# Fitting an antibody Fv to a charged face of chorismate mutase

This site on a bacterial chorismate mutase mixes acidic, basic and hydrophobic side chains at close quarters. A binder has to cover the nonpolar patches while finding partners for the polar groups it takes out of water. All structures and outcomes here come from modelling, so they are plausible forecasts that no experiment has checked.

Target sequence: MKAVRGATVSTGNTENEILDATKELLEKILEVNNIESTKIVSVIFTSTSDVTACFPGKAVREMGFTDISVIDTLAPYIKDDIPLCIRLLLYVNTDTKLNHLYLREAKKLRPDR

Starting Fv: VH: QVQLVQSGAEVKKPGSSVKVSCKASGGTDRSISISWVRQAPGQGLEWMGWIIDGNDFINYAQKFQGRVIITADESSNTAYMELNSLKSEDTAVYYCAKLTFYYKDGGKTQYLRALNIWGQGTMVTVSS VL: DIVLTQTPLSLPVSLGDQASISCRSSQSLLHSNGNTNLHWYLQKPGQSPKLLIYKVSNRFSGVPDRFSGSGSGTDFTLKISRVEAEDLGVYFCSQKDEDGRLTFGAGTKLELK

Modelled complex:
Amino acid sequence: MKAVRGATVSTGNTENEILDATKELLEKILEVNNIESTKIVSVIFTSTSDVTACFPGKAVREMGFTDISVIDTLAPYIKDDIPLCIRLLLYVNTDTKLNHLYLREAKKLRPDR
Amino acid sequence: QVQLVQSGAEVKKPGSSVKVSCKASGGTDRSISISWVRQAPGQGLEWMGWIIDGNDFINYAQKFQGRVIITADESSNTAYMELNSLKSEDTAVYYCAKLTFYYKDGGKTQYLRALNIWGQGTMVTVSS
Amino acid sequence: DIVLTQTPLSLPVSLGDQASISCRSSQSLLHSNGNTNLHWYLQKPGQSPKLLIYKVSNRFSGVPDRFSGSGSGTDFTLKISRVEAEDLGVYFCSQKDEDGRLTFGAGTKLELK
Repeated sequence: MKAVRGATVSTGNTENEILDATKELLEKILEVNNIESTKIVSVIFTSTSDVTACFPGKAVREMGFTDISVIDTLAPYIKDDIPLCIRLLLYVNTDTKLNHLYLREAKKLRPDR
Repeated sequence: QVQLVQSGAEVKKPGSSVKVSCKASGGTDRSISISWVRQAPGQGLEWMGWIIDGNDFINYAQKFQGRVIITADESSNTAYMELNSLKSEDTAVYYCAKLTFYYKDGGKTQYLRALNIWGQGTMVTVSS
Repeated sequence: DIVLTQTPLSLPVSLGDQASISCRSSQSLLHSNGNTNLHWYLQKPGQSPKLLIYKVSNRFSGVPDRFSGSGSGTDFTLKISRVEAEDLGVYFCSQKDEDGRLTFGAGTKLELK
């Protein structure tokens, strides 16, 4: 079992904006890594405090991924952090190398890129 | 629904390069995710590569490695495919296409993962 | 790369005939997760390819029920119970491997006798 990190930002603090950003992140991280949804064990979301209109984890159910354990958490407050940032840690039943995915303004979080 | 609109037909000389554009509209994604597929006259479909998350994740078919460059401009929602060192056998229609992960059919989500949205195609003719 | 071999390459028919198109892969398309990402496309003259059948046997929205897909492992079949004029064109099978690479069969041209 391996873990992969992802991050994006929402366009704003509405439910639709948060879900659209979260769905984009999930879809692209699965595509980049060629992950079938049945291999996903769990997802841990951590979001900045300005994400308040819904839980990003709701996107998992809306995409039809009903057998995945999901928890939403609050990111620690960091001065000058990226606003409306949605981060995830995805646990996958695989032995292949996984590529971390940073979308939109969250590309600033990428340590080696 | 997402629409893909490609640049117009091109006539090129052998040894030159071509760059085909593919503009996406009507979706909610902020990041470019596009596959490129070509079809020579009277021939089958041939996958060339894909780009995911703008310029960060790019995969090329082995046949085109070293000759094809796939890029994206997220500010204009446009992907590009550039093919270098053109030969007459590169005469083909070049398509951009987008993978669809799921769709709802009668309220039930179906996990699709297929190239469901295609551009109109761009004819590239290579002649001496 | 996985090679998809389609037979026949040309299939002359009369309207109302039953048609059957084969796609054989060079290795099993059964993923370790139990999924098989074998799809069928129809390309009508002068048009872009359109999705017809996804994941072996599932008809895409708006596809008539005279189309059916079947198969497993390395051998797959597309059947048309009664060919209509709008069914004429070139049929392609496709697959996406565990490295995320796509390949297509060479195509089967369904044409009038």

H: and L: mark heavy- and light-chain residues, target residues have no prefix, and numbering is sequential along each chain. Each mutant is built on and compared with the reference, the best design up to that point.

## H:Asp29Pro

In the H:Asp29Pro mutant, predicted recognition of the target is about equal to that of the reference. This CDR-H1 aspartate forms a salt bridge with Lys28 but sits near the acidic Glu24 and Glu27. Proline gives up both attraction and repulsion, only grazing Asp20 and Arg104, while H:Arg30 gains a salt bridge with Asp20. These effects may cancel, and the starting design remains the reference.

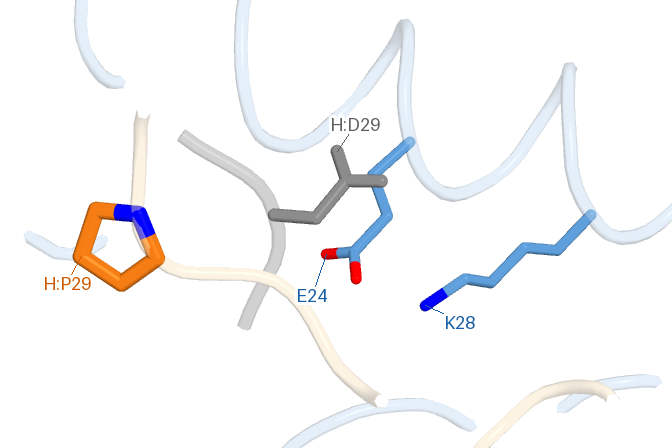
H:Asp29Pro near Glu24 and Lys28, with the old side chain gray, the new one orange and target residues blue. Throughout, dashed lines are the polar contacts of just the one model drawn; the text goes by what most predictions agree on, which may be fewer bonds.

## H:Asp29Pro and H:Phe101Tyr

Computed affinity following H:Asp29Pro with H:Phe101Tyr turns out essentially unchanged. Proline again sheds the aspartate's contacts. In CDR-H3, tyrosine rests against the same helical residues as phenylalanine, Glu27, Leu30 and Glu31, and its hydroxyl finds no target partner. Neither change is kept.

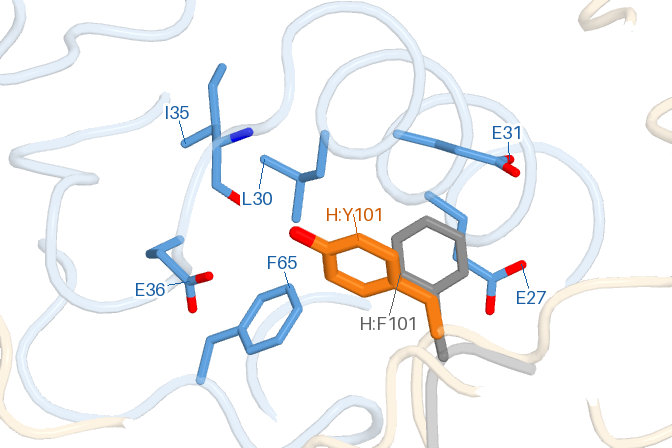
H:Phe101Tyr with Glu27, Leu30, Glu31, Ile35, Glu36 and Phe65.

## L:Asp97Ser

For the L:Asp97Ser mutant, modelled binding probably persists unchanged. This CDR-L3 residue hydrogen-bonds to Asn34 through its backbone, which serine does equally well. The carboxylate appears dispensable, but removing it brings no gain, so aspartate stays.

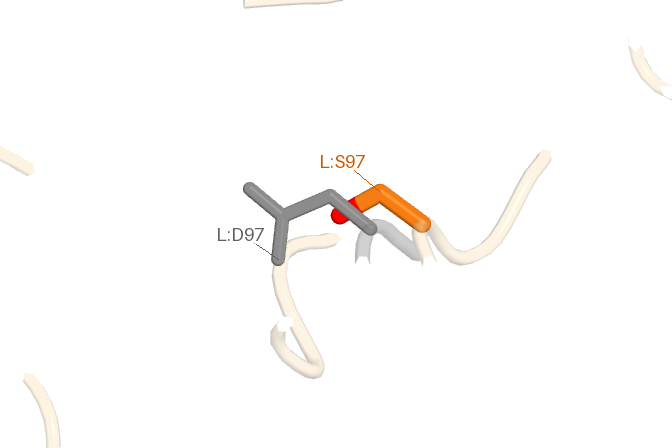
L:Asp97Ser, with no target residue near enough to draw.

## L:Asp97His

In silico, L:Asp97His should not appreciably alter affinity. Histidine loses the backbone hydrogen bond and merely brushes Asn34, suggesting that even this bond contributes little. The reference stands.

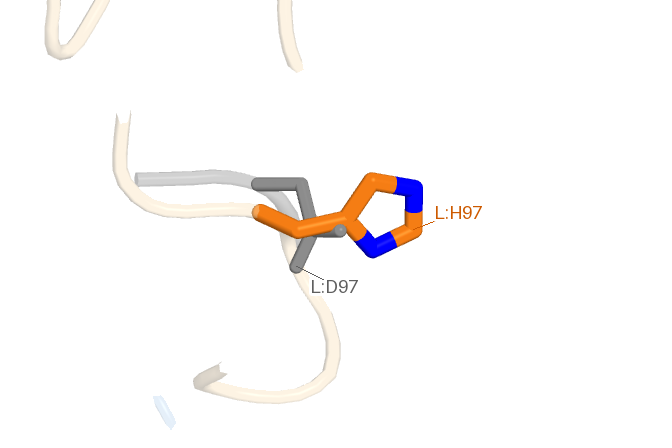
L:Asp97His, with no target residue within drawing range.

## H:Tyr111Ser

With H:Tyr111Ser, predicted recognition is poorer than in the reference. The CDR-H3 tyrosine lies against Phe65 in a target loop, whereas serine makes no lasting contact. H:Tyr102 picks up contact with Phe65, but apparently cannot make up for the missing ring. The change is dropped.

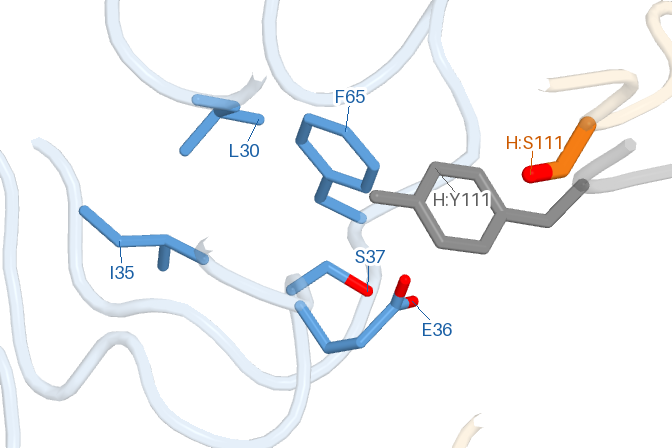
H:Tyr111Ser with Leu30, Ile35, Glu36, Ser37 and Phe65.

## H:Asp53Lys

Predicted affinity following H:Asp53Lys turns out much lower. The CDR-H2 aspartate rests on the strand residues Leu101 and Leu103 and forms a salt bridge with Lys107. Lysine retains only the Leu103 contact, and H:Asp29 also loses its bridge to Lys28. Putting a positive charge in a basic neighbourhood is the likely problem, and aspartate stays.

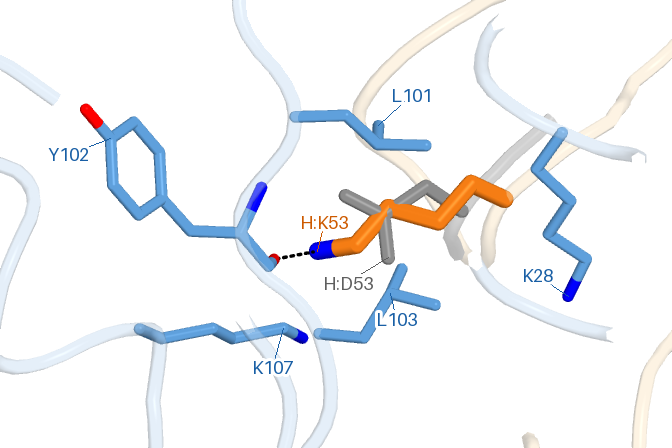
H:Asp53Lys with Lys28, Leu101, Tyr102, Leu103 and Lys107.

## H:Arg30Tyr and H:Arg113Pro

For H:Arg30Tyr with H:Arg113Pro, modelled binding probably deteriorates. In CDR-H1, tyrosine preserves the backbone bond to Glu24 and the contact with Arg104 while removing a clash of positive charges. In CDR-H3, proline forfeits the arginine's salt bridge with Glu36 and hydrogen bond to the Ile35 backbone. The H:Tyr111 contact with Phe65 and the L:Asn37 bond to Glu36 also vanish. Proline looks the likelier cause, though neither change is tested alone. Both are dropped.

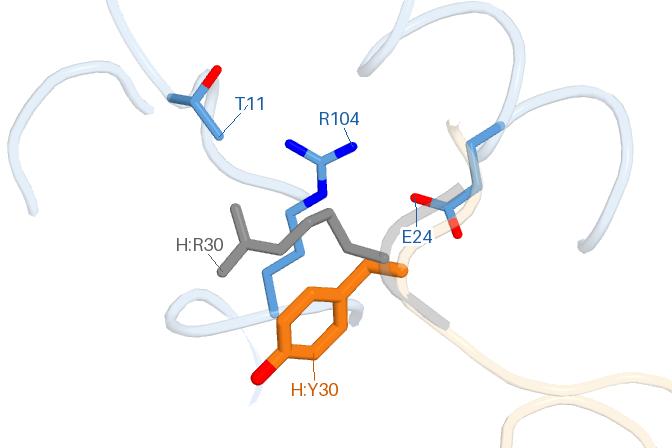
H:Arg30Tyr with Thr11, Glu24 and Arg104.

## H:Gly54Asn and H:Phe101Tyr

In silico, H:Gly54Asn with H:Phe101Tyr should raise affinity. Tyrosine keeps the ring contacts with Glu27, Leu30 and Glu31 and this time hydrogen-bonds to the Glu31 backbone. H:Ser31 also gains a bond to Lys28. Neither glycine nor asparagine at H:54 engages the target consistently, so any effect there is presumably indirect, perhaps on the shape of CDR-H2. Credit cannot be divided between the changes, and the pair becomes the reference.

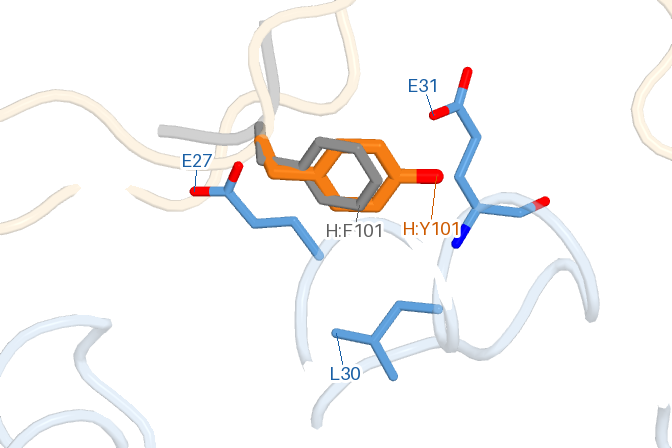
H:Phe101Tyr with Glu27, Leu30 and Glu31.

## H:Asp53Leu

In the H:Asp53Leu mutant, predicted recognition is far poorer than in the reference. Leucine might seem to suit Leu101 and Leu103, yet it holds on to neither, and the Lys107 salt bridge is gone. CDR-H1 contacts rearrange as well. Hydrophobicity seems no substitute for the charge, and the change is dropped.

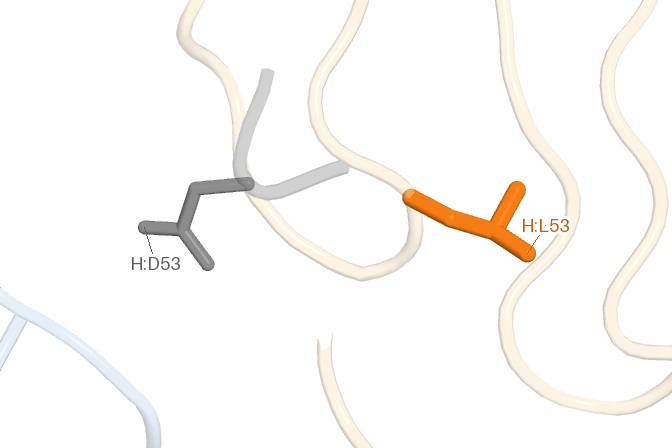
H:Asp53Leu, with the old binder overlaid on the new pose and no target residue near enough to draw.

## H:Asp53Gln

Computed affinity following H:Asp53Gln turns out much lower. Glutamine keeps both leucine contacts and adds a hydrogen bond to the Tyr102 backbone, but cannot form the salt bridge with Lys107. H:Ser31 also loses its bonds to Lys28. Basic, nonpolar and neutral polar replacements all lack that bridge, which points to the negative charge as the key feature. Aspartate stays.

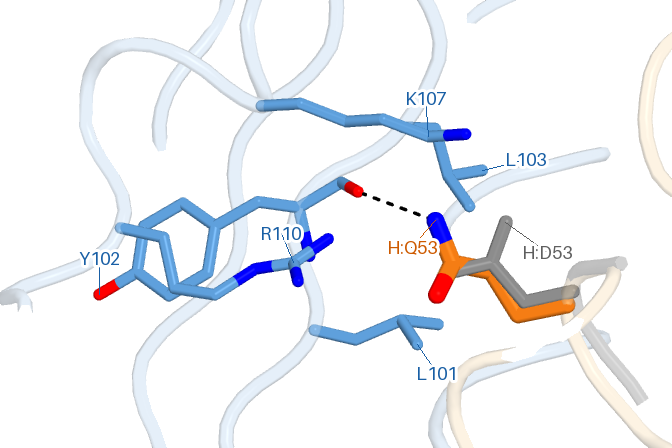
H:Asp53Gln with Leu101, Tyr102, Leu103, Lys107 and Arg110.

## H:Tyr101Ile

For the H:Tyr101Ile mutant, modelled binding probably improves. Isoleucine touches just Glu31, giving up the tyrosine's contacts with Glu27 and Leu30 and its hydrogen bond. Nearby, H:Tyr102 gains a bond to Glu27, and H:Lys104 replaces H:Thr109 in bonding to the Glu62 backbone. The residue's own contacts do not explain the gain, but a smaller, branched side chain may let CDR-H3 settle better. This mutant becomes the reference.

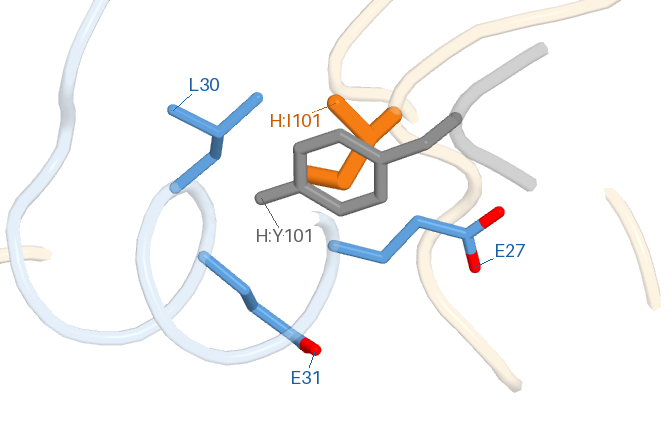
H:Tyr101Ile with Glu27, Leu30 and Glu31.

## H:Ile52Leu and H:Arg113Lys

In silico, H:Ile52Leu with H:Arg113Lys should lower affinity sharply. In CDR-H2, leucine still touches Glu31 and Val32. Lysine keeps the Glu36 salt bridge and bonds to Asn34, but loses the arginine's hydrogen bonds to the Leu30 and Ile35 backbone, which a branched guanidinium group is better built to span. The H:Tyr102 and H:Lys104 bonds disappear too. This mutant alone cannot show which change is responsible, and neither is kept.

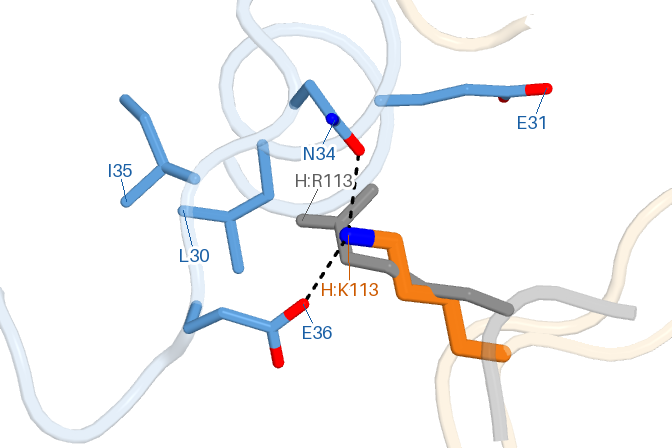
H:Arg113Lys with Leu30, Glu31, Asn34, Ile35 and Glu36.

## H:Ile52Leu

With H:Ile52Leu alone, predicted recognition is far poorer than in the reference. Leucine touches Val32 but not Glu31, and H:Tyr111 loses a bond to the Gly64 backbone. Since the Glu31 contact survives in the preceding double mutant, its loss is an incomplete explanation. Isoleucine's branching close to the backbone may matter for fit or loop shape. This change could account for the double mutant's decline, leaving the cost of H:Arg113Lys unknown. Isoleucine stays.

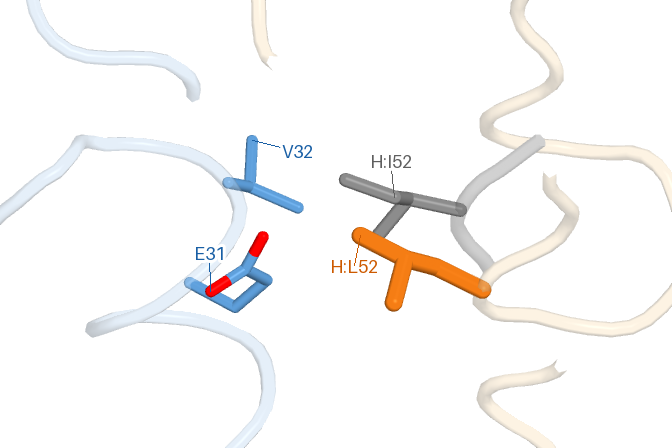
H:Ile52Leu with Glu31 and Val32.

## H:Asp29Thr and H:Ser33Pro

Predicted affinity following H:Asp29Thr with H:Ser33Pro turns out lower. Threonine falls out of contact, losing the Lys28 salt bridge, while proline touches Lys28 as serine does. H:Arg30 and H:Ser31 lose their backbone bonds to Glu24, and H:Ile52 trades Glu31 for Lys28. This suggests that the binder shifts along the helix, though either CDR-H1 change could be the cause. Both are dropped.

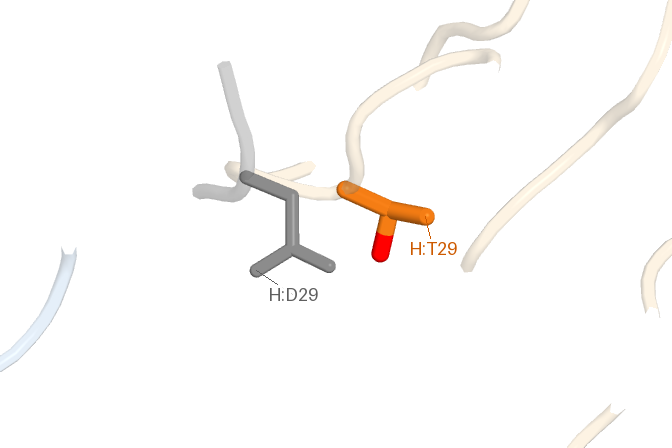
H:Asp29Thr, with the old binder overlaid on the new pose and no target residue within drawing range.

## L:Gly100Gln

For the L:Gly100Gln mutant, modelled binding probably improves. Glycine in CDR-L3 offers no lasting contact, whereas glutamine reaches the backbone of Glu31 and Val32, hydrogen-bonds to it and lies against Asn34. A long, neutral amide plausibly suits the exposed carbonyls where this helix ends. Elsewhere, H:Ser33 gains a bond to Lys28 as H:Asp29 loses its salt bridge. This mutant becomes the reference.

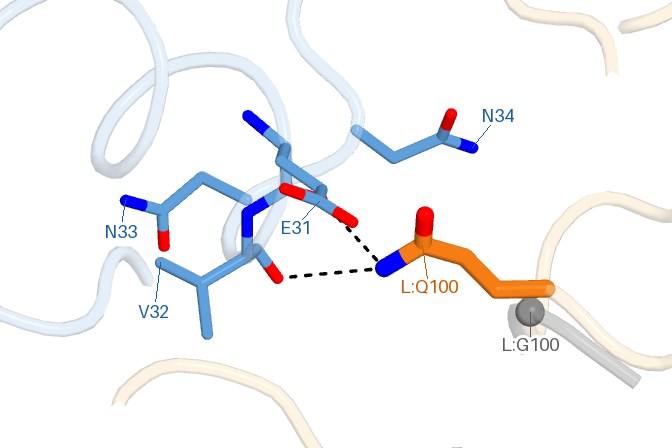
L:Gly100Gln with Glu31, Val32, Asn33 and Asn34.

## H:Ser33Lys and L:Asn33Thr

In silico, H:Ser33Lys with L:Asn33Thr should lower affinity greatly. Lysine exchanges the serine's hydrogen bond to Lys28 for a salt bridge with Glu27, while H:Thr28 and H:Asp29 lose contact with Asp20 and Glu24. In CDR-L1, threonine rests on Glu36, where asparagine only skims Asn34, Glu36 and Lys39. A long cation beside Lys28 may displace CDR-H1, but the two effects are not separated. Neither change is kept.

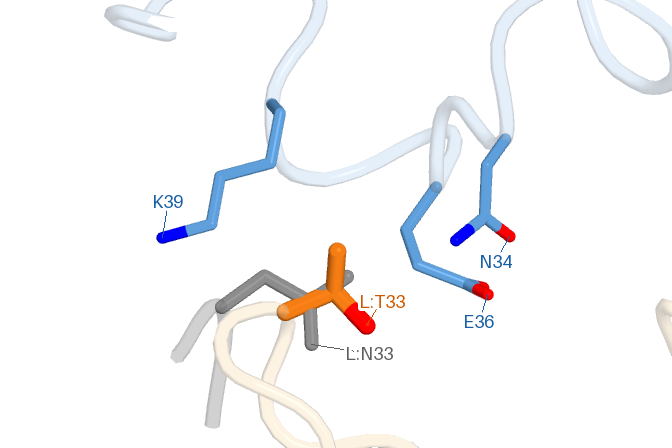
L:Asn33Thr with Asn34, Glu36 and Lys39.

## H:Lys104Pro

In the H:Lys104Pro mutant, predicted recognition is roughly equal to that of the reference. Proline loses the CDR-H3 lysine's bond to the Glu62 backbone, and H:Tyr102 loses its bond to Glu27, while H:Ile101 gains contact with Glu27. Those hydrogen bonds therefore seem to count for little, or to be offset. Lysine stays.

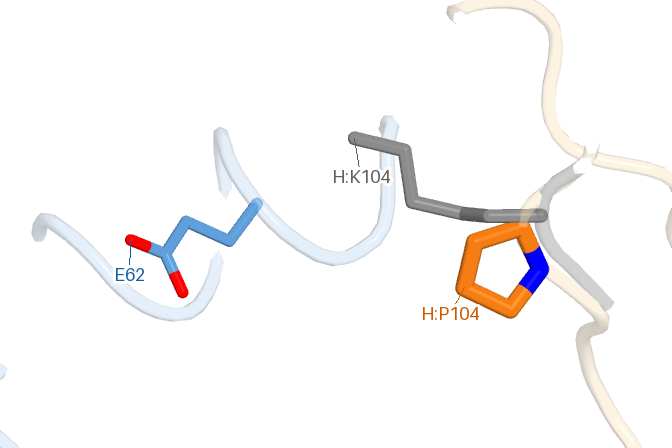
H:Lys104Pro with Glu62.

## The resulting design and the site's preferences

The best design carries H:Gly54Asn, H:Phe101Ile (by way of tyrosine) and L:Gly100Gln. It is predicted to bind far better than the starting Fv, with a confidently modelled interface.

Final Fv: VH: QVQLVQSGAEVKKPGSSVKVSCKASGGTDRSISISWVRQAPGQGLEWMGWIIDNNDFINYAQKFQGRVIITADESSNTAYMELNSLKSEDTAVYYCAKLTIYYKDGGKTQYLRALNIWGQGTMVTVSS VL: DIVLTQTPLSLPVSLGDQASISCRSSQSLLHSNGNTNLHWYLQKPGQSPKLLIYKVSNRFSGVPDRFSGSGSGTDFTLKISRVEAEDLGVYFCSQKDEDQRLTFGAGTKLELK

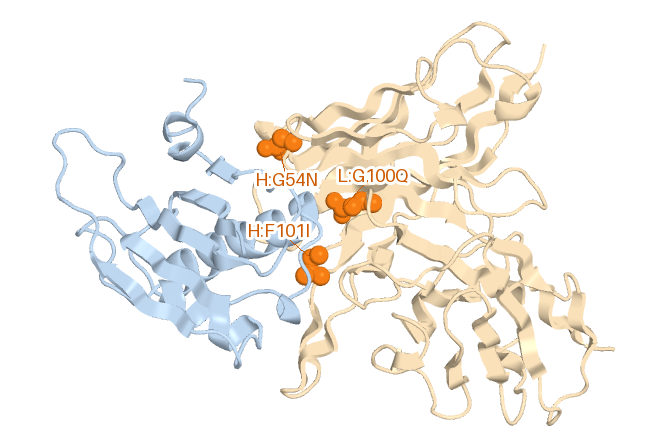
The final complex, with the target pale blue, the binder pale orange and side chains that differ from the start as orange spheres.

The predictions favor an acid facing the target's basic patch, above all H:Asp53 against Lys107. H:Asp56 also pairs with Lys107 and Arg110, though it is never varied. Along the helix, they favor branched aliphatic side chains, H:Ile52 on Glu31 and Val32 and H:Ile101 on Leu30 and Glu31. Phe65 appears to want a large side chain such as that of H:Tyr111.

The end of the helix and the following loop appear to suit long hydrogen-bond donors. L:Gln100 reaches the Glu31 and Val32 backbone, and H:Arg113 reaches that of Leu30 and Ile35 while pairing with Glu36. The evidence for the arginine, like that for a small H:Ser33 beside Lys28 and for H:Asn54, comes only from paired changes.

H:29, H:104 and L:97 tolerate the single substitutions tried, without predicted gain. The models argue against removing the charge at H:53, shrinking H:111 to serine, or treating leucine as equivalent to isoleucine at H:52. A new salt bridge or hydrogen bond is no assurance of better predicted binding when established contacts are lost along with it.